Refining a minibinder against a PilZ domain-containing protein

A tryptophan on a helix is the most distinctive feature of this site: a broad aromatic surface set among acidic side chains. It belongs to a bacterial PilZ domain-containing protein, here the target of a 64-residue minibinder. PilZ domains are best known as sensors of the bacterial messenger cyclic di-GMP. All structures and outcomes below are a prediction model's opinion of the interface, not laboratory measurements.

Target sequence: MSKKHTFTAMIQDVSAGGAFVEIPFDVEKAFGEKRPKVKATFEGVPYRGILSRMGTENHILIVLKNIREQIGKSAGDTIKVTVELDTEPRILELPKELIKELKKDKIAKTFFDTLSYSHQREYVLWINEAKKEETRLKTCYENN
Starting binder sequence: QESPPELLLRVMRRIFREIVERMRRYATPEQRAYLAQAREELSDPSFEPPDFNPVIAYLREAAQ

Folding the sequences together gives this model.
Amino acid sequence: MSKKHTFTAMIQDVSAGGAFVEIPFDVEKAFGEKRPKVKATFEGVPYRGILSRMGTENHILIVLKNIREQIGKSAGDTIKVTVELDTEPRILELPKELIKELKKDKIAKTFFDTLSYSHQREYVLWINEAKKEETRLKTCYENN
Amino acid sequence: QESPPELLLRVMRRIFREIVERMRRYATPEQRAYLAQAREELSDPSFEPPDFNPVIAYLREAAQ
Repeated sequence: MSKKHTFTAMIQDVSAGGAFVEIPFDVEKAFGEKRPKVKATFEGVPYRGILSRMGTENHILIVLKNIREQIGKSAGDTIKVTVELDTEPRILELPKELIKELKKDKIAKTFFDTLSYSHQREYVLWINEAKKEETRLKTCYENN
Repeated sequence: QESPPELLLRVMRRIFREIVERMRRYATPEQRAYLAQAREELSDPSFEPPDFNPVIAYLREAAQ
């Protein structure tokens, strides 16, 4: 449905300590929204975010510190970026076990909340795989 | 004091221990022995992070 855009961009700093890349095309024309939700990659590392203007003429996409560390790049470096409209649900559905246990540990909760969508999804998939095994065991038990 | 990533891993171990405990009612006697071992390993904070994956794979094989 939506077109995948591939480009290179330089990582830029802001005075507030964040980092971003500028989007080199007309986002509203390409995606039909002022603040589209997107699936992106930075040097192949997946990220889900929102394209927005922050007082700039071009839209920008945030490049989180943990992503910069993972790809070994910093402000001033040029990276390969892909972006496409995210047509999947943006909210990661957290297992109830995760919600319950994170409520008990504010520091762990805060850390989890700072993770990218893709990193949070890894933890969720881990839990869901274990829950799938529970279901397989239960089904086997009920058939015997 | 534990770092934030270590605290998140502790949260994950608690979740996996809960799931393993729920499995016990559906387990054969042989499977219960494996679940008991898995629960003990998940209780040990020195247990290395890659071992989470073997617990899941092991339970899958035991269910065959």

The tryptophan is the target's W126. In the starting model, the binder's helix 1 supplies M12 and F16 to it, and helix 3 adds F52 and N53. Further along helix 1, P4, P5, L7 and L8 lie against a greasy patch around the target's I107, F111, F112 and Y123. Around both patches sit target acids, including E97, E101, E129, E133 and E134, which the binder's R14, R22 and R60 meet with positive charge. Each candidate below carried two substitutions and was compared with the working design, the best version so far.

1. The first candidate combined R to Q at position 14 with F to R at position 16, both on helix 1. The modelled interaction got much weaker, so the working design stayed as it was. R14 had formed a salt bridge with the target's E101, while Q14 hardly reached it. F16 had packed on W126, I127 and A130; R16 kept W126 and A130 but lost I127. A likely reason is that a charged chain replaced an aromatic one on a greasy surface, though the loss at E101 may matter as much.

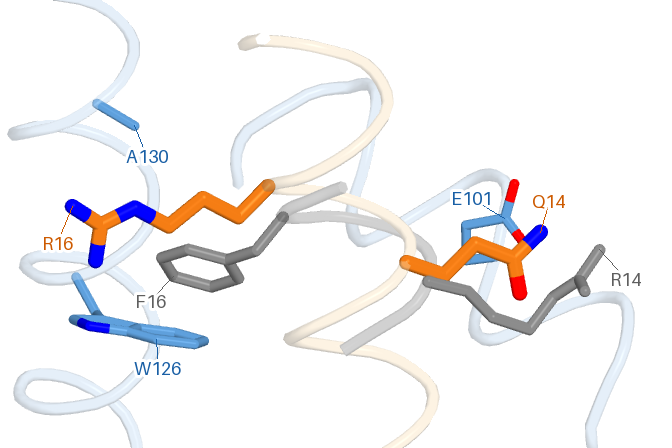
R to Q at position 14 and F to R at position 16, near the target's E101, W126 and A130, with the old side chains gray, the new ones orange, the target's residues blue and the old binder laid onto the new pose. Only one of the repeated predictions is pictured each time, with dashes for its possible hydrogen bonds; a bond that most other predictions lack is treated as absent in the text.

2. Next came L to Y at position 8 and R to I at position 22, again on helix 1. Predicted affinity decreased sharply, and neither substitution was kept. L8 had packed on the target's F111, F112 and Y123, and R22 had bridged E97 and E134. The model no longer settled on a trustworthy placement, so there are no new contacts to read. Y is bulkier and more polar than L, and I cannot answer the acids' charge; either could contribute.

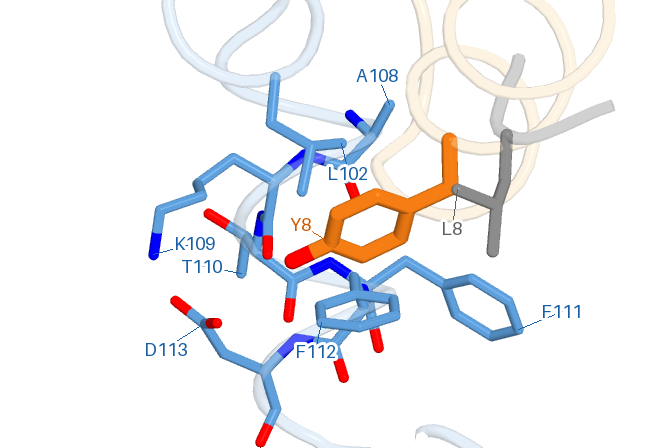
L to Y at position 8, laid onto the earlier design's pose, near target residues including F111 and F112.

3. This candidate paired L to H at position 7, on helix 1, with Y to L at position 58, on helix 3. The modelled interaction got stronger, and both substitutions entered the working design. L7 had touched only the target's I107. H7 kept that contact, added A108, and gained a hydrogen bond to D105, an acidic loop residue. A polar ring probably suits this mixed spot better than a purely greasy chain. Position 58 had no steady target contact before or after, but nearby L59 gained A130 and A63 gained E133 and R136, so its share remains open.

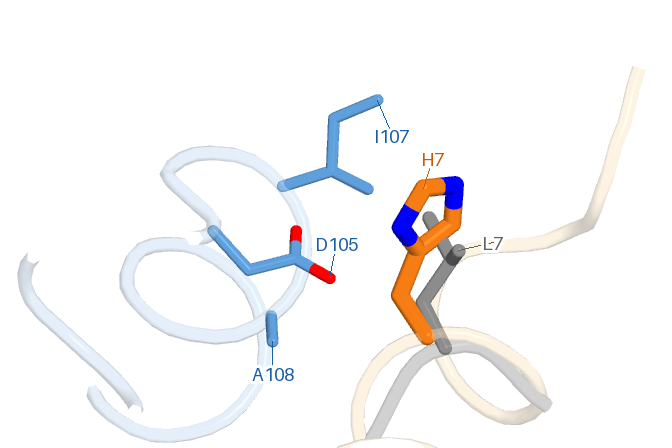
L to H at position 7, beside the target's D105, I107 and A108.

4. Two helix 1 arginines changed here: R to I at position 14 and R to E at position 24. The pair is expected to hurt binding badly, and the working design was retained. R14 had packed on E101 and paired with its charge; R24 had no steady target contact. The new complex was not predicted with confidence, leaving the replacements' contacts unknown. Isoleucine offers no charge to E101, a plausible part of the loss, but the E at position 24 cannot be excluded.

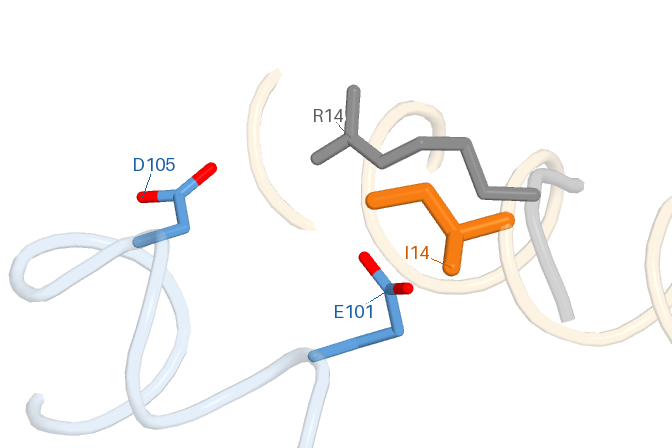
R to I at position 14, laid onto the earlier design's pose, near the target's E101 and D105.

5. The next pair was E to D at position 18, on helix 1, and F to V at position 52, on helix 3. Predicted affinity decreased, and the working design did not change. Residue 18 stayed an acid close to the target's acidic E101. F52 had packed on W126, whereas V52 lay against the target's R53 instead. P49 picked up W126, but I56 let go of it, and L59 and A63 lost contacts too. The smaller, non-aromatic V probably makes a poorer partner for the tryptophan.

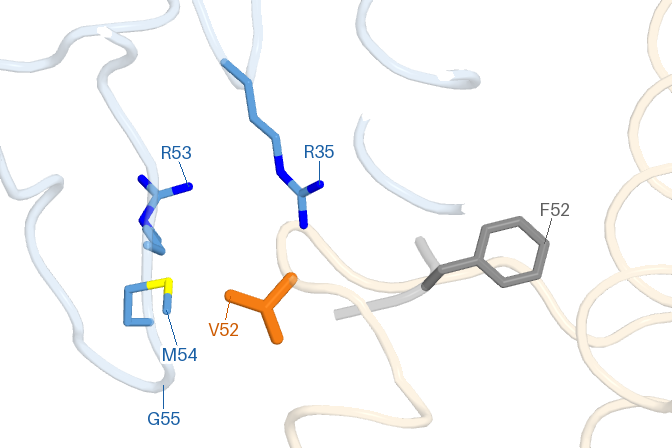
F to V at position 52, with the old binder laid onto the new pose, near target residues including R53.

6. Here E became L at position 2, in the loop before helix 1, and P became G at position 50, on helix 3. The modelled interaction got stronger, and both substitutions were carried forward. Residue 2 had no steady contact in either version, and residue 50 only grazed W126 in both. The visible gain was next door, where P49 now packed on W126; Y26 meanwhile lost L137. The smaller G may leave its neighbour more room, but the contacts explain the improvement only in part and cannot divide it between the two changes.

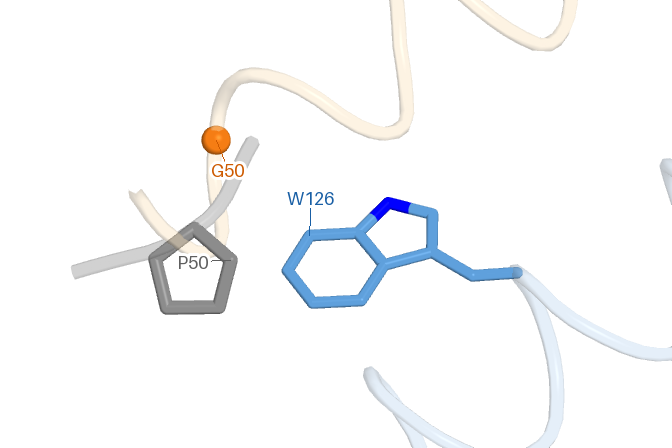
P to G at position 50, with the old binder laid onto the new pose, near the target's W126.

7. R to E at position 14, on helix 1, was joined by A to L at position 27, in the loop after it. The modelled interaction got weaker, and the working design held its place. L27 packed on the target's L137, which A27 had only brushed, and Y26 regained that residue as well. At position 14, however, a salt bridge with E101 gave way to a slight touch. Placing one acid beside another is the likely cost, and the added greasy contacts did not make up for it.

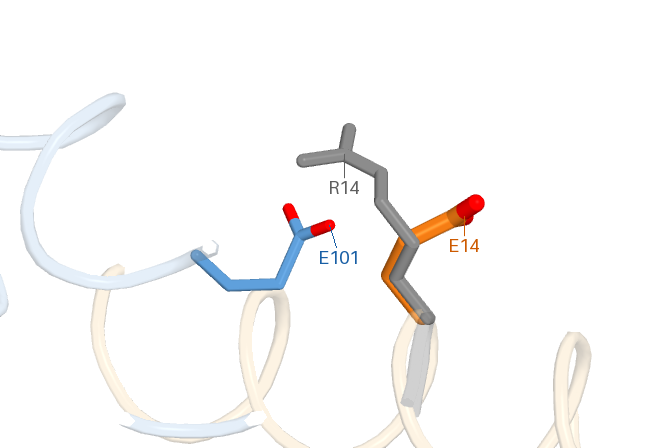
R to E at position 14, facing the target's E101.

8. Position 14 changed again, R to I, now with I to N at position 56 on helix 3. Predicted affinity decreased greatly, and neither change was adopted. R14 had gripped E101, and I56 had packed on W126 and E129. The model gave no reliable arrangement for the pair, so their new surroundings cannot be described. Losing charge at one site and greasy surface at the other could both contribute.

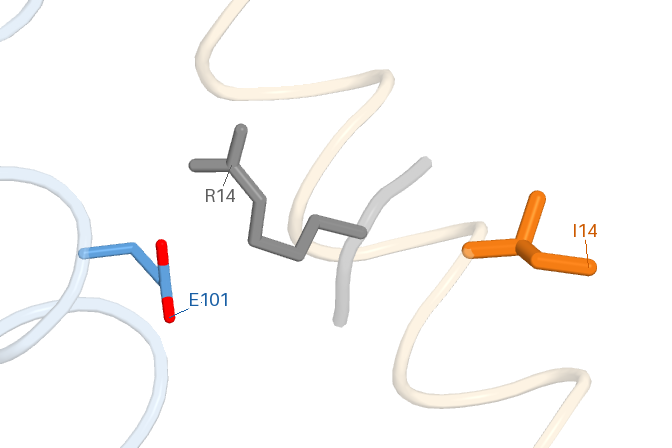
R to I at position 14, near the target's E101.

9. V to M at position 11 and I to N at position 19 both fell on helix 1. The modelled interaction was essentially unchanged, and the working design stayed put. M11 kept E101 and exchanged D105 for L102. N19 still packed on A130, and its side chain formed a hydrogen bond to that residue's backbone, while contact with E134 disappeared. M12 also lost W126, and R22 lost its salt bridge with E97. Gains and losses seem roughly to balance.

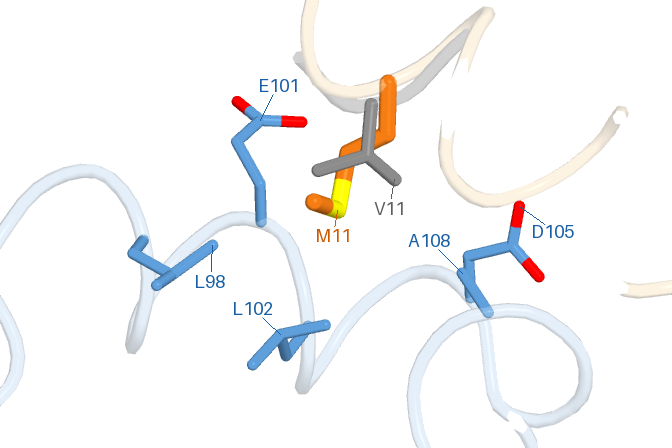
V to M at position 11, near target residues including E101, L102 and D105.

10. This helix 1 pair was V to L at position 11 and M to W at position 23. It is expected to hurt binding badly, and it was set aside. L11 kept E101 and traded D105 for A108. W23 touched the same three target residues as M23 had: E133, E134 and L137. The damage appeared elsewhere, as M12 lost W126, L59 lost A130 and A63 lost E133. The much larger W may have pushed the helices out of their best fit, though the L at position 11 was not tested separately.

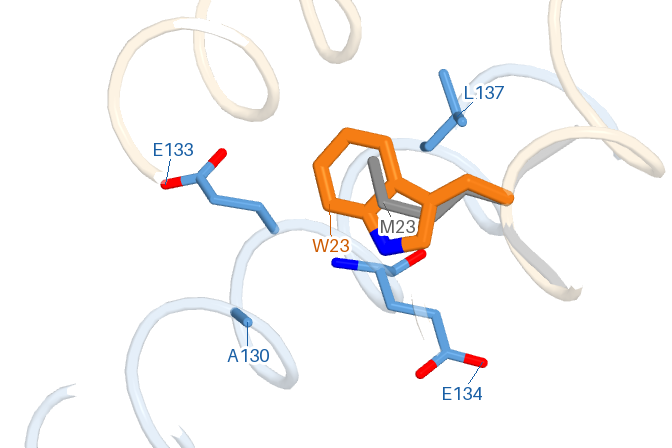
M to W at position 23, with the old binder laid onto the new pose, near the target's A130, E133, E134 and L137.

11. P to A at position 5, on helix 1, came with G to R at position 50, on helix 3. Predicted affinity held steady, and the working design was not replaced. A5 still packed on F111, and R50 grazed W126 much as G50 had. Y26 gained L137. With both changed residues keeping their former contacts, a level result is unsurprising.

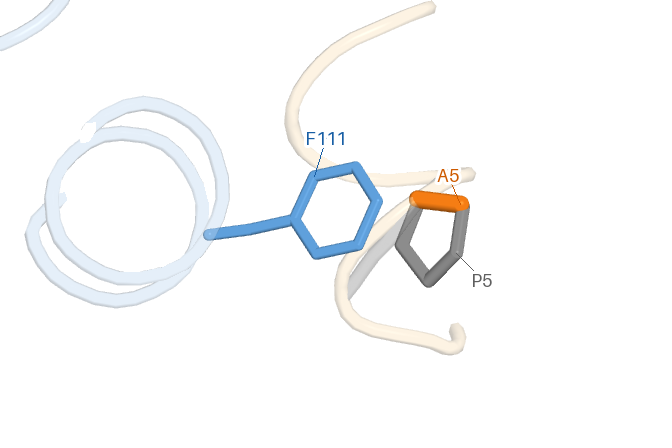
P to A at position 5, against the target's F111.

12. Also on helix 1, M became V at position 12 and R became D at position 22. The modelled interaction got weaker, and the working design was left alone. M12 had spanned Y123, W126 and I127; the shorter V12 reached only Y123. R22 had paired with E97 and E134, whereas D22 set a negative charge near E134. Lost reach and reversed charge are both reasonable suspects, and this pair cannot separate them.

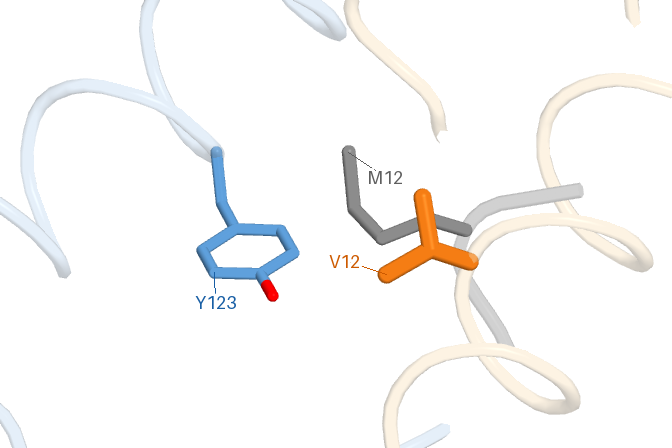
M to V at position 12, with the old binder laid onto the new pose, near the target's Y123.

13. H to R at position 7, on helix 1, was combined with I to Y at position 56, on helix 3. Predicted affinity decreased, and H7 and I56 remained. R7 kept all of H7's neighbours and made a salt bridge with D105 in place of the hydrogen bond. Y56, however, left W126 and E129 for A130 and E133. F52 also came away from W126, and R14 lost its salt bridge with E101. Those wider losses probably outweighed the new charge pair, but which substitution caused them is unclear.

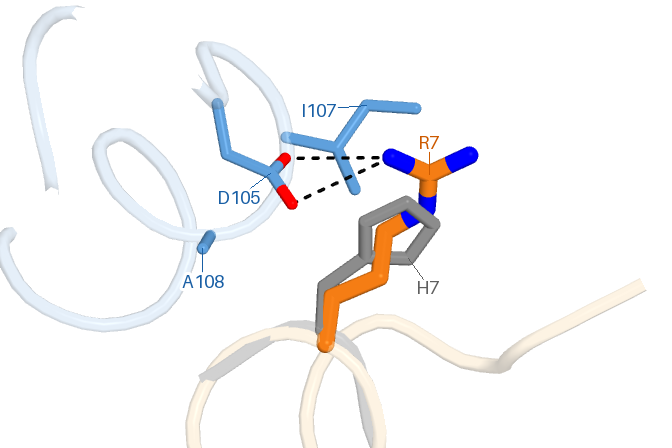
H to R at position 7, beside the target's D105, I107 and A108.

14. Two neighbours on helix 1 both became phenylalanine: R to F at position 22 and M to F at position 23. The modelled interaction got much weaker, so neither was retained. F22 packed on E134 and K138 but could not replace the salt bridges with E97 and E134. F23 touched the same residues as M23. Lost positive charge amid the target's acids is the clearest likely cause, with a possible added penalty from the rigid ring at position 23.

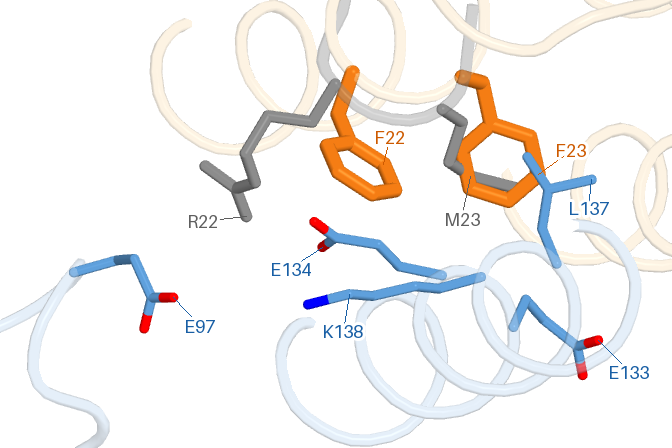
R to F at position 22 and M to F at position 23, near target residues including E97, E133, E134 and L137.

15. On helix 3, L became H at position 59 and R became I at position 60. Predicted affinity decreased sharply, and the working design was kept. L59 had packed on A130 and E133, and R60 had formed a salt bridge with E133; neither replacement held a steady contact. The whole pose shifted, taking F52, N53 and I56 away from W126. Swapping the greasy and charged roles of these neighbours probably suited neither spot.

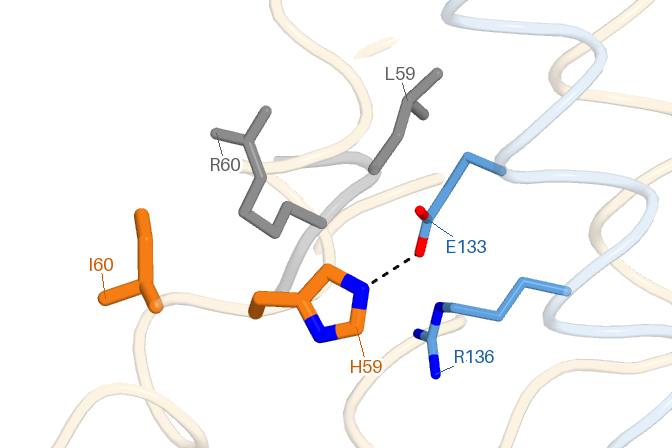
L to H at position 59 and R to I at position 60, with the old binder laid onto the new pose, near the target's E133 and R136.

16. P to M at position 4 and I to L at position 15 were the next helix 1 pair. They are expected to hurt, and were not taken up. M4 kept I107 and F111 and added T110, while L15 retained all of I15's contacts. Yet M12, F52 and N53 all lost their hold on W126. The changed residues' own contacts do not explain the result; the weakened grip on the tryptophan is the better clue.

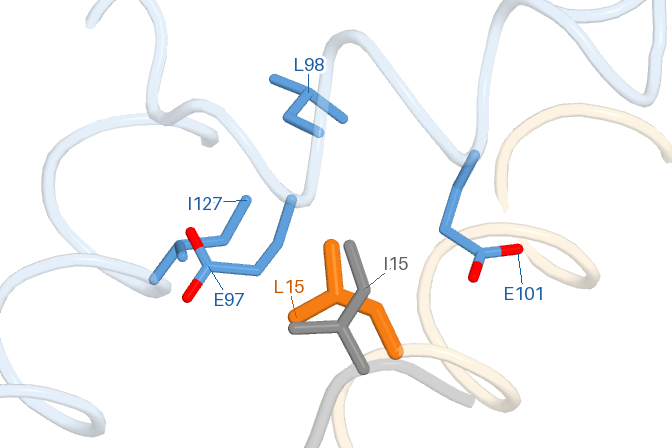
I to L at position 15, with the old binder laid onto the new pose, near the target's E97, L98, E101 and I127.

17. L to V at position 8 and R to Y at position 14 were tried together on helix 1. The modelled interaction stayed level, and the working design was unaltered. V8 kept F111, F112 and Y123 and added A108. Y14 gave up the salt bridge but still packed on E101, unlike the Q and E tried there, which barely reached it. Steady contact with E101 may therefore matter as much as charge.

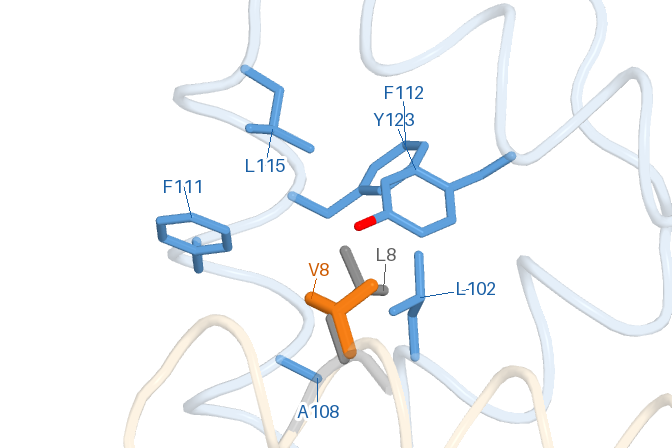
L to V at position 8, near target residues including A108, F111, F112 and Y123.

18. L to M at position 8, on helix 1, accompanied I to R at position 56, on helix 3. Predicted affinity decreased greatly, and both substitutions were dropped. M8 kept its greasy neighbours and added L102. R56 packed on E129 and E133 but lost W126, and F52 lost it too; R14's salt bridge with E101 also vanished. Nearby acids evidently did not make up for the missing greasy contact, the likeliest weakness here.

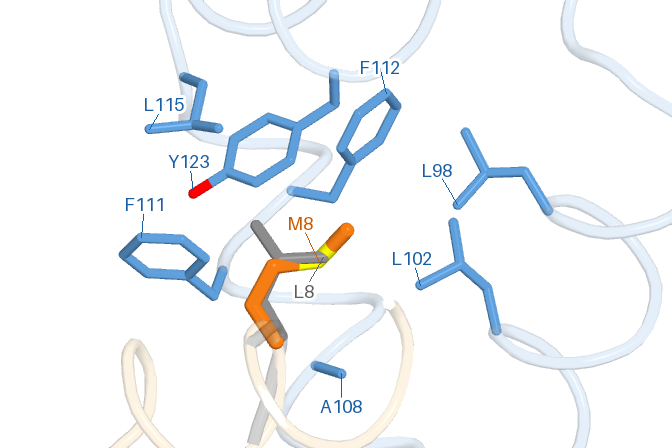
L to M at position 8, near target residues including L102, F111, F112 and Y123.

The overall best was the working design formed at the sixth candidate, carrying L7H, Y58L, E2L and P50G. Its predicted affinity is far better than the starting binder's.

Final binder sequence: QLSPPEHLLRVMRRIFREIVERMRRYATPEQRAYLAQAREELSDPSFEPGDFNPVIALLREAAQ

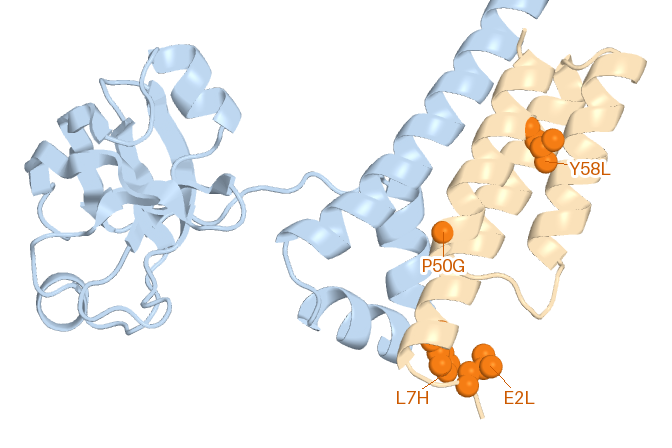
The whole final complex, with the target pale blue, the binder pale orange and the side chains that differ from the start shown as orange spheres.

The predictions favor a binder that holds W126 from both helices, with M12 and F16 on one side and F52 and I56 on the other. These positions want greasy side chains, aromatic at 16 and 52. Every candidate in which F52 left W126 fared worse, whereas losing M12's contact alone was tolerated once. At I56, N, Y and R all appeared in losing pairs, so isoleucine remains the safest choice, though none was tested alone.

The acidic rim favors arginine at 22 and 60. I, D and F at position 22 all came with losses, as did I at position 60, always alongside another change. Position 14 needs firm contact with E101: arginine provides it and tyrosine may, while Q, E and I accompanied losses. Near D105, histidine at position 7 looks favorable; arginine there remains unsettled.

Around F111, position 8 appears to accept L or V, and position 5 accepts P or A. M23 is best left alone, since W and F both accompanied large losses despite keeping its contacts. The predictions advise against acids facing the target's acids, charge in place of F16 or I56, and changes that loosen the hold on W126. They also caution against counting contacts: Y26 regained L137 in many weaker candidates, so one extra touch says little by itself.